# Mutations in a minibinder against an Mth938-like domain-containing protein

The target is an Mth938-like domain-containing protein from Betaproteobacteria.

Target sequence: MTTVPSAQMKLQPDKSDAQSLTAHGPGWVAINNEKVEGSVVVGSRGERFEWNCSSFDQIGPEHFAQLASLGAELIIFGSGNRIRFPQPVWLKPLMAQRTGVETMDTAAACRTYNILAGEGRHVIAALLVESPAAG

Starting binder sequence: RRLRRYRLALVLVSFWRAYRGDPGADPDELADWVEQALEELDVPERERRAVAREVLRARNDGELYAIMRRALPLVDVDAVRREAA

A model of the two together, with the target as the first chain:
Amino acid sequence: MTTVPSAQMKLQPDKSDAQSLTAHGPGWVAINNEKVEGSVVVGSRGERFEWNCSSFDQIGPEHFAQLASLGAELIIFGSGNRIRFPQPVWLKPLMAQRTGVETMDTAAACRTYNILAGEGRHVIAALLVESPAAG
Amino acid sequence: RRLRRYRLALVLVSFWRAYRGDPGADPDELADWVEQALEELDVPERERRAVAREVLRARNDGELYAIMRRALPLVDVDAVRREAA
Repeated sequence: MTTVPSAQMKLQPDKSDAQSLTAHGPGWVAINNEKVEGSVVVGSRGERFEWNCSSFDQIGPEHFAQLASLGAELIIFGSGNRIRFPQPVWLKPLMAQRTGVETMDTAAACRTYNILAGEGRHVIAALLVESPAAG
Repeated sequence: RRLRRYRLALVLVSFWRAYRGDPGADPDELADWVEQALEELDVPERERRAVAREVLRARNDGELYAIMRRALPLVDVDAVRREAA
């Protein structure tokens, strides 16, 4: 449905405009208890969309340029099962504005996002969610 | 431009801290990353490899900041140190 156009201000956001990363596991994260089995961008003001990358090797400059359009105070990049830093040149659109970037593994990103979003900051979790290793 | 350099210098410190105690990290990949960061920090091409090796050999924060003060004259490294502390 369309959103409620005459809704009260965001005084009763659906927690609410803030989304919580309520769980995670191999190959998935849960947003407000909804399991998502792929890479995702989640924001404290209700942002949510698929992030088109299933491995770190598939991440490129367009993934970070996409994040710059969100206007957030901070991007928390969850780089998957271990910490891996984006190429410095990919960060240029974010560095050109007042958007910070923190890099950590995806599990840590979920926890850090929840803390900062719970404090009312405009933060984005950009989460690489890798398929479980086939072995 | 100045704000971008400052923020990228903070990212460089975070990168170094994450990898300096990691014996499994591929040293060539680390060096390539640092050289790319130095390029975006306006370090002249002829100096990037040598500075990257110094960064990766730094054994503590003080050594890293000394290298950065010399290699990144347009960055307020003392401010970076205070924010990264």

All structures and all shifts in binding described here are computational predictions, and none has been checked by experiment.

## Round 1: L8→M

The mutation L8→M, in the binder's first helix, scores far below the starting design, which serves as the initial reference. L8 only grazes target P88 and M95, and the methionine variant cannot be placed on the target with confidence. A more flexible side chain may fit less well here, but such light contacts do not explain the size of the drop.

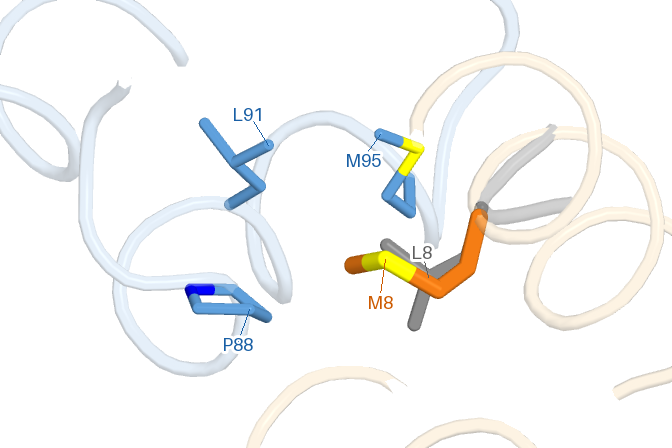
L8→M near target P88, L91 and M95, with the old side chain in gray, the new one in orange and target residues in blue. These views use one predicted model apiece and draw its polar contacts as dashes; only those that persist from model to model count as bonds in the text.

## Round 2: A37→P

With A37→P in helix 2, the binder is predicted to bind much worse than the reference. The small alanine rests against target P88, whereas the proline variant has no reliable bound model. Proline lacks the backbone NH needed for helical hydrogen bonding, so it probably distorts the stretch of helix that faces this part of the target.

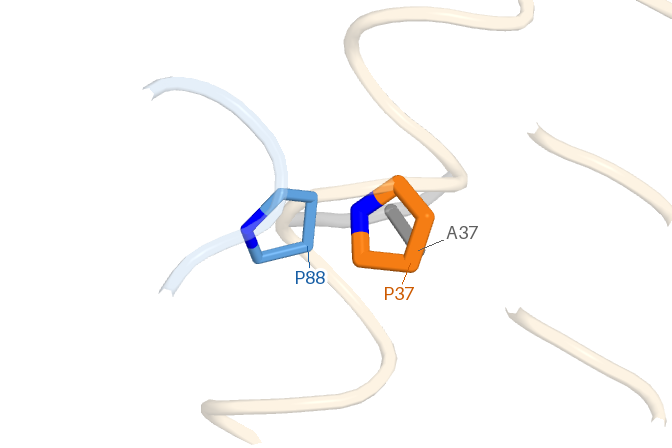
A37→P beside target P88.

## Round 3: W33→F

W33→F, also in helix 2, scores far below the reference. The tryptophan lies against target F85 and P88 and donates a hydrogen bond to the backbone of target P86. No convincing complex emerges with phenylalanine. Its ring is smaller and has no NH donor, which suggests that being aromatic is not enough at this position.

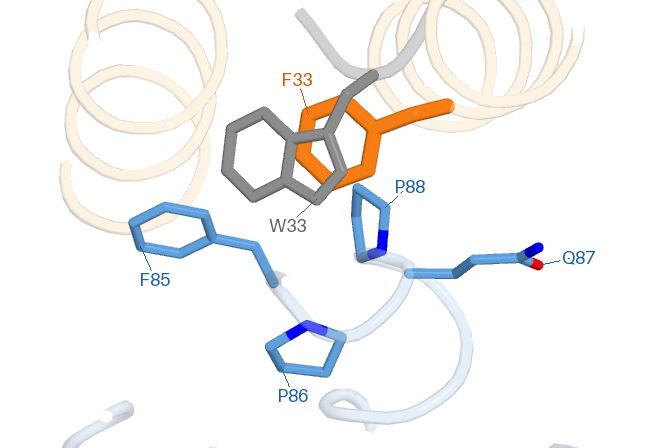
W33→F with target F85, P86, Q87 and P88.

## Round 4: W33→V

Valine at the same position, W33→V, is predicted to bind far worse than the reference, and its placement on the target is uncertain. It can neither hydrogen-bond to target P86 nor offer a broad face to target F85 and P88. Its branched β-carbon is also a poor fit for a helix, which may add to the cost.

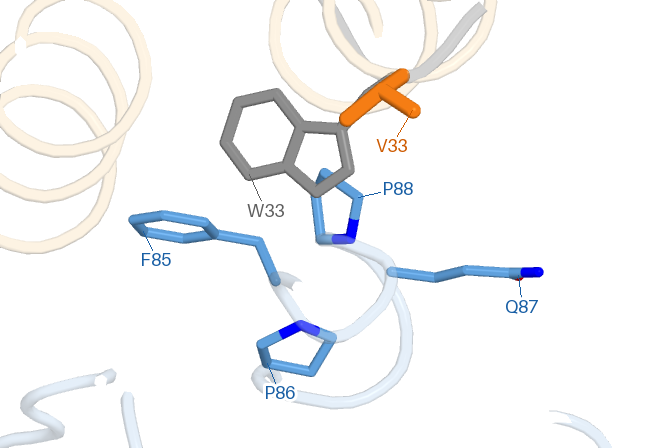
W33→V alongside the target segment from F85 to P88.

## Round 5: R7→V

In helix 1, R7→V scores far below the reference. The long arginine lies along target M95 and R98 and hydrogen-bonds to the backbone of the latter. The valine variant yields no dependable binding geometry. Arginine's reach and hydrogen bonding seem to be worth more than any relief from removing a positive charge near target R98.

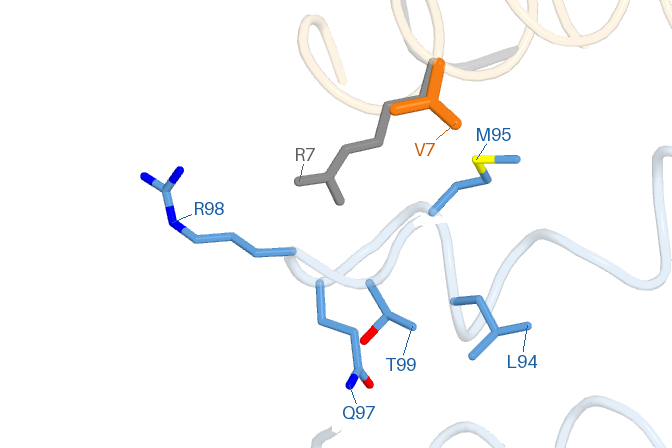
R7→V among target L94, M95, Q97, R98 and T99.

## Round 6: R4→L

The helix 1 mutation R4→L is predicted to bind far better than the reference. R4 touches target M95 but brings its positive charge close to target K92. Leucine keeps the methionine contact with an uncharged, hydrophobic side chain, so the gain plausibly comes from removing repulsion while preserving packing.

The interface also shifts further along the helix. Binder F15 picks up target P86 and L91, and binder S14 hydrogen-bonds to target E102, while binder V11 and A18 ease away from target L91 and F85, respectively. R4→L is carried forward in the new reference.

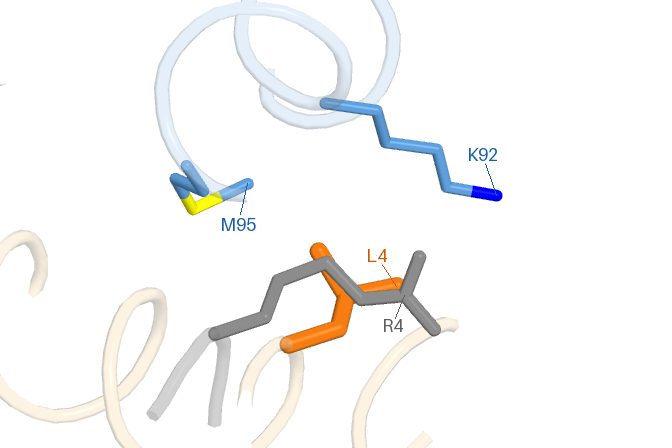
R4→L next to target K92 and M95.

## Round 7: A25→L

A25→L, in the loop between helices 1 and 2, scores far below the new reference. Alanine just brushes target I83, and leucine finds no lasting partner. Elsewhere, binder F15 loses target P86, L91 and E102, although binder V11, A18 and Y19 gain contacts. The larger residue may change how the binder sits, at the expense of the packing around F15.

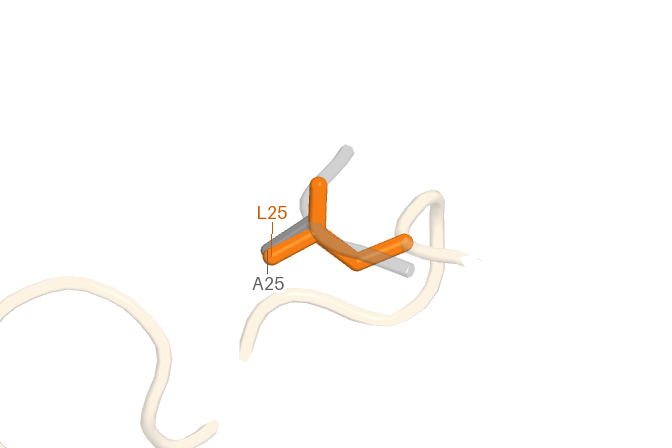
A25→L in the binder loop, with no target residue near enough to be shown.

## Round 8: D22→L

In the same loop, D22→L is predicted to bind much worse than the reference. The aspartate rests on target I83, close to the like-charged target D105. Leucine removes that charge pairing but hardly reaches I83. Binder F15 also loses target P86 and binder S14 loses its hydrogen bond, while binder V11, A18 and Y19 gain contacts. Aspartate may help shape the loop, a role that could outweigh the repulsion.

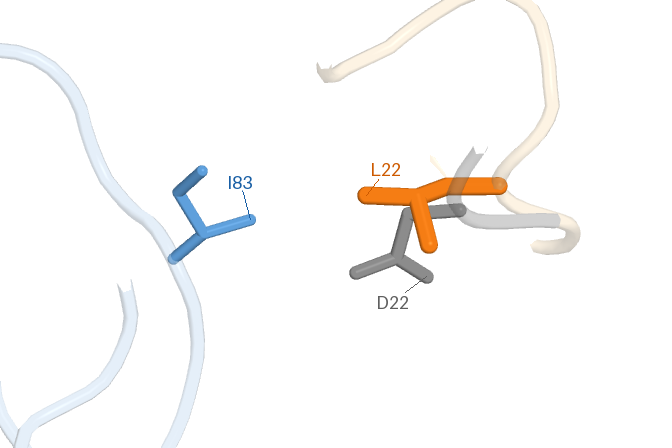
D22→L near target I83.

## Round 9: L30→V

Shortening a helix 2 side chain with L30→V gives a design that scores far below the reference. Leucine reaches the ring of target F85, while valine makes no consistent contact with the target. Binder A18 moves against F85, but binder F15 gives up target P86 and L91. Position 30 appears to need enough length to span the gap to the target's ring.

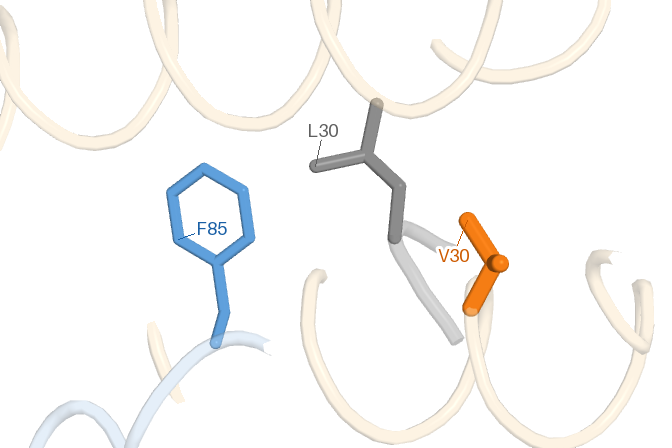
L30→V with target F85.

## Round 10: A25→V

The loop mutation A25→V is predicted to bind far worse than the reference. Where alanine only skims target I83, valine packs against both I83 and F85, and binder Y19 gains a hydrogen bond to the backbone of target T103. Yet binder F15 loses target P86 and L91, as it does with A25→L. Both results suggest that bulk at position 25 disturbs more valuable packing, whether or not the new side chain touches the target.

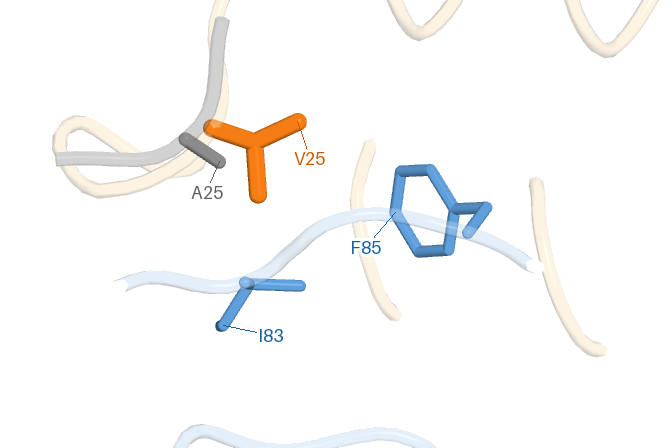
A25→V beside target I83 and F85.

## Round 11: L8→F

L8→F in helix 1 scores about level with the reference and is not kept. In this background leucine already sits against target P88 and M95, and phenylalanine covers the same residues. Binder V11 gains target M95, while binder S14 loses its bond to target E102 and binder E40 loses target V89. There seems to be room for a ring, so size alone is unlikely to explain round 1, although that variant still carries R4.

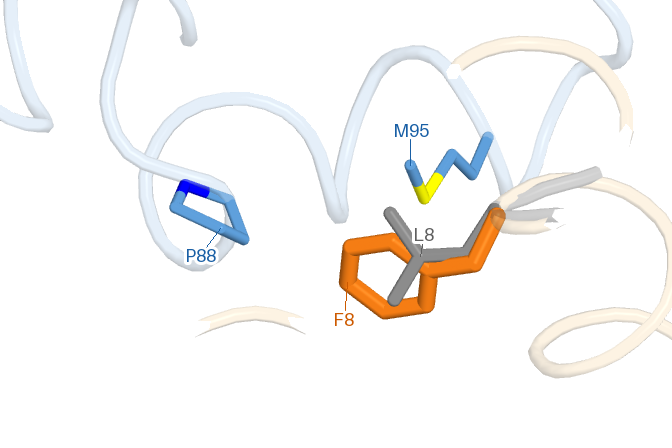
L8→F with target P88 and M95.

## Round 12: L30→F

With L30→F in helix 2, the design is predicted to bind better than the reference. Both side chains contact target F85, but phenylalanine offers a broader, aromatic surface that probably fits it more closely. This agrees with the loss seen for the smaller valine. The hydrogen bond from binder S14 to target E102 disappears, so it looks dispensable. The reference now carries R4→L and L30→F.

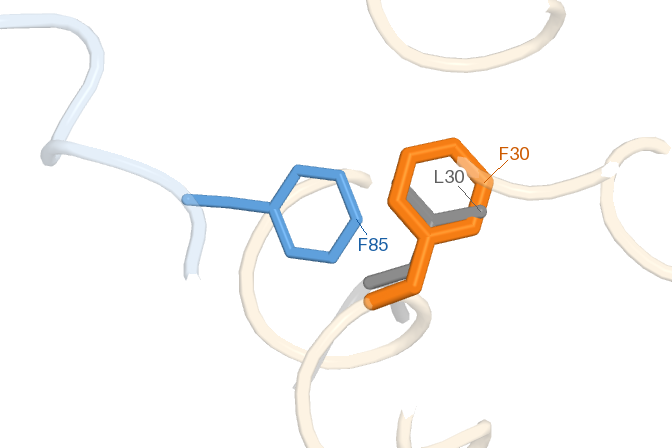
L30→F next to target F85.

## Round 13: V75→I

V75→I, in a loop near the binder's C-terminus, leaves predicted binding essentially unchanged. Neither valine nor isoleucine has a persistent contact with the target, so a neutral result is reasonable for such a conservative swap. The reference keeps V75.

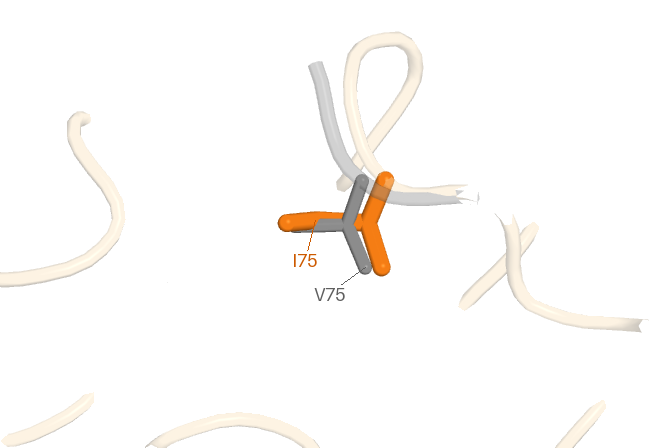
V75→I, with no target residue close enough to appear.

## Round 14: A18→R

The helix 1 mutation A18→R scores on a par with the reference and is not carried forward. Alanine lightly touches target I83 and T103. Arginine forms a salt bridge with target E102, and binder S14 regains its hydrogen bond to that residue. The cost of taking charged groups out of water and ordering a long side chain may cancel the benefit.

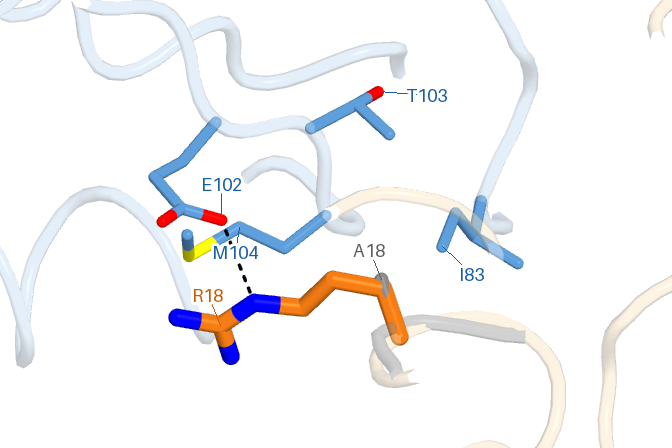
A18→R among target I83, E102, T103 and M104.

## Round 15: V11→W

V11→W, in the middle of helix 1, is predicted to bind far worse than the reference. Valine makes only glancing contact with target L91 and M95, and the tryptophan variant gives no trustworthy model of the complex. Light contact need not mean spare room, and the indole is probably too large for the space between the helix and the target.

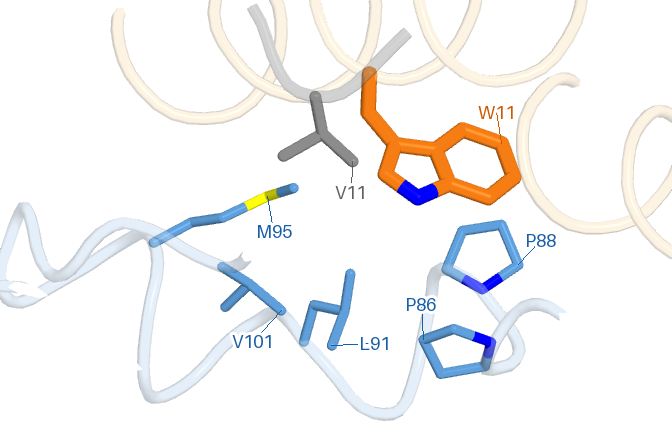
V11→W with target P86, P88, L91, M95 and V101.

## Round 16: W33→I

In helix 2, W33→I scores below the reference. Isoleucine still meets target F85 and P88 but cannot hydrogen-bond to the backbone of target P86. Binder F15 loses target V101, E102 and T103, while binder V11 and A18 gain packing.

Every replacement tried for W33 removes both ring area and the donor, so their contributions cannot be separated. The milder loss here than in rounds 3 and 4 may reflect the improved background as much as isoleucine itself.

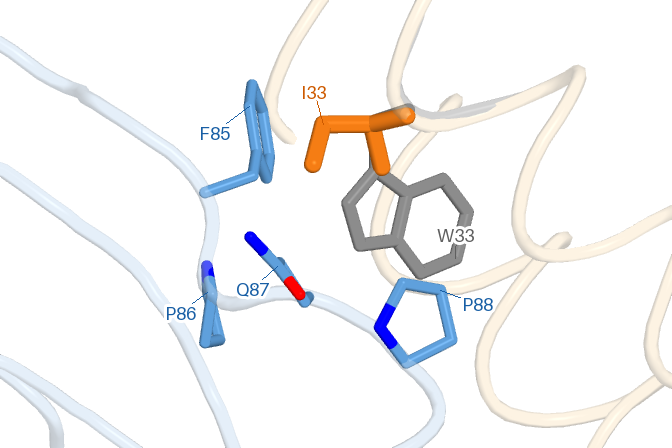
W33→I alongside target F85, P86, Q87 and P88.

## Round 17: L3→E

Near the start of helix 1, L3→E is predicted to bind about as well as the reference. Leucine scarcely reaches target R98, whereas glutamate forms a salt bridge with it. At the edge of the interface, water probably competes for both charges and leaves little net gain. The reference retains L3.

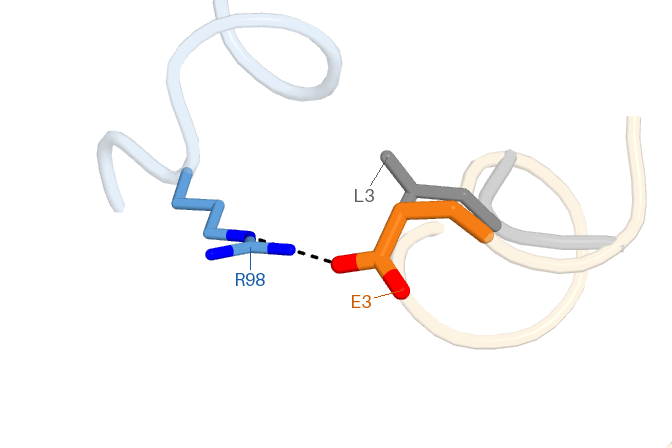
L3→E beside target R98.

## Round 18: Q36→M

Q36→M in helix 2 scores about the same as the reference and is not adopted. Glutamine lies against target P88, and methionine keeps that contact while extending to target Q87. The two side chains are similar in length, which may matter more here than their polarity.

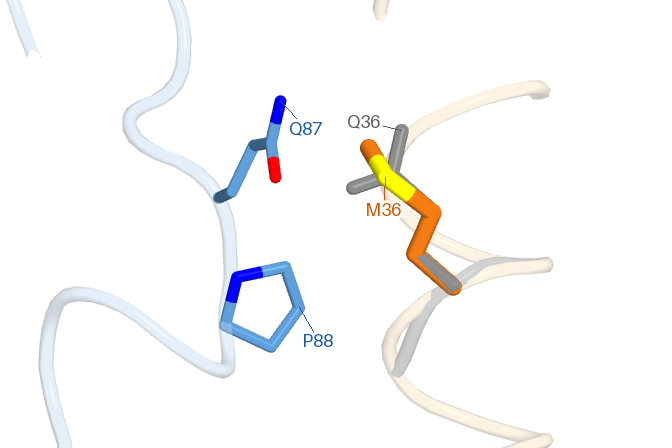
Q36→M near target Q87 and P88.

## The highest-ranked design

The best design in the series is the round 12 variant, carrying R4→L and L30→F. It is predicted to bind far better than the starting design, and its interface is modelled with confidence.

Final binder sequence: RRLLRYRLALVLVSFWRAYRGDPGADPDEFADWVEQALEELDVPERERRAVAREVLRARNDGELYAIMRRALPLVDVDAVRREAA

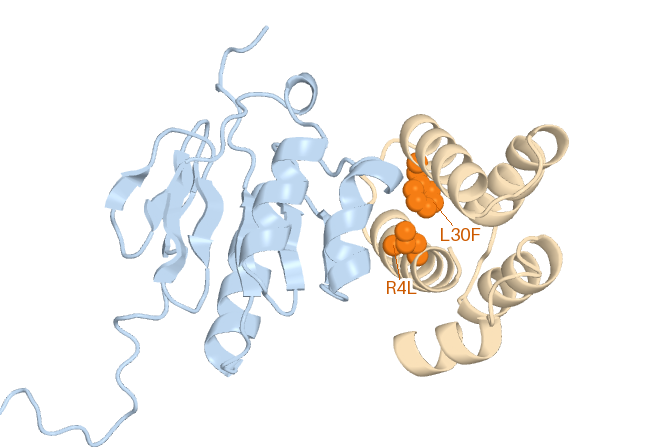
The whole final complex, with the target in pale blue, the binder in pale orange and the side chains that differ from the start as orange spheres.

## What this target wants from a binder

The predictions favor close hydrophobic packing over target F85, P88, L91 and M95. Binder F15, Y19, F30 and W33 gather around target F85. Position 30 does best with phenylalanine, and position 33 with tryptophan, which combines a broad ring with a hydrogen bond to the backbone of target P86. Binder F15 is never mutated, but its contacts shrink in several lower-scoring variants, suggesting that its fit is worth protecting.

Around target M95, the favored binder residues are leucine over arginine at position 4, the long arginine at 7, and leucine or phenylalanine at 8. Binder E29 and E40 form modelled salt bridges with target R82 and K92, respectively, though their value is untested. Additional salt bridges from binder positions 3 and 18 bring no clear predicted gain.

The predictions disfavor tryptophan at binder position 11, added bulk at 25, valine at 30, proline at 37 and, at least in the starting background, methionine at 8. They also argue against removing like charges indiscriminately: replacing binder R4 helps, but R7 and D22 both score far above the hydrophobic substitutes tried.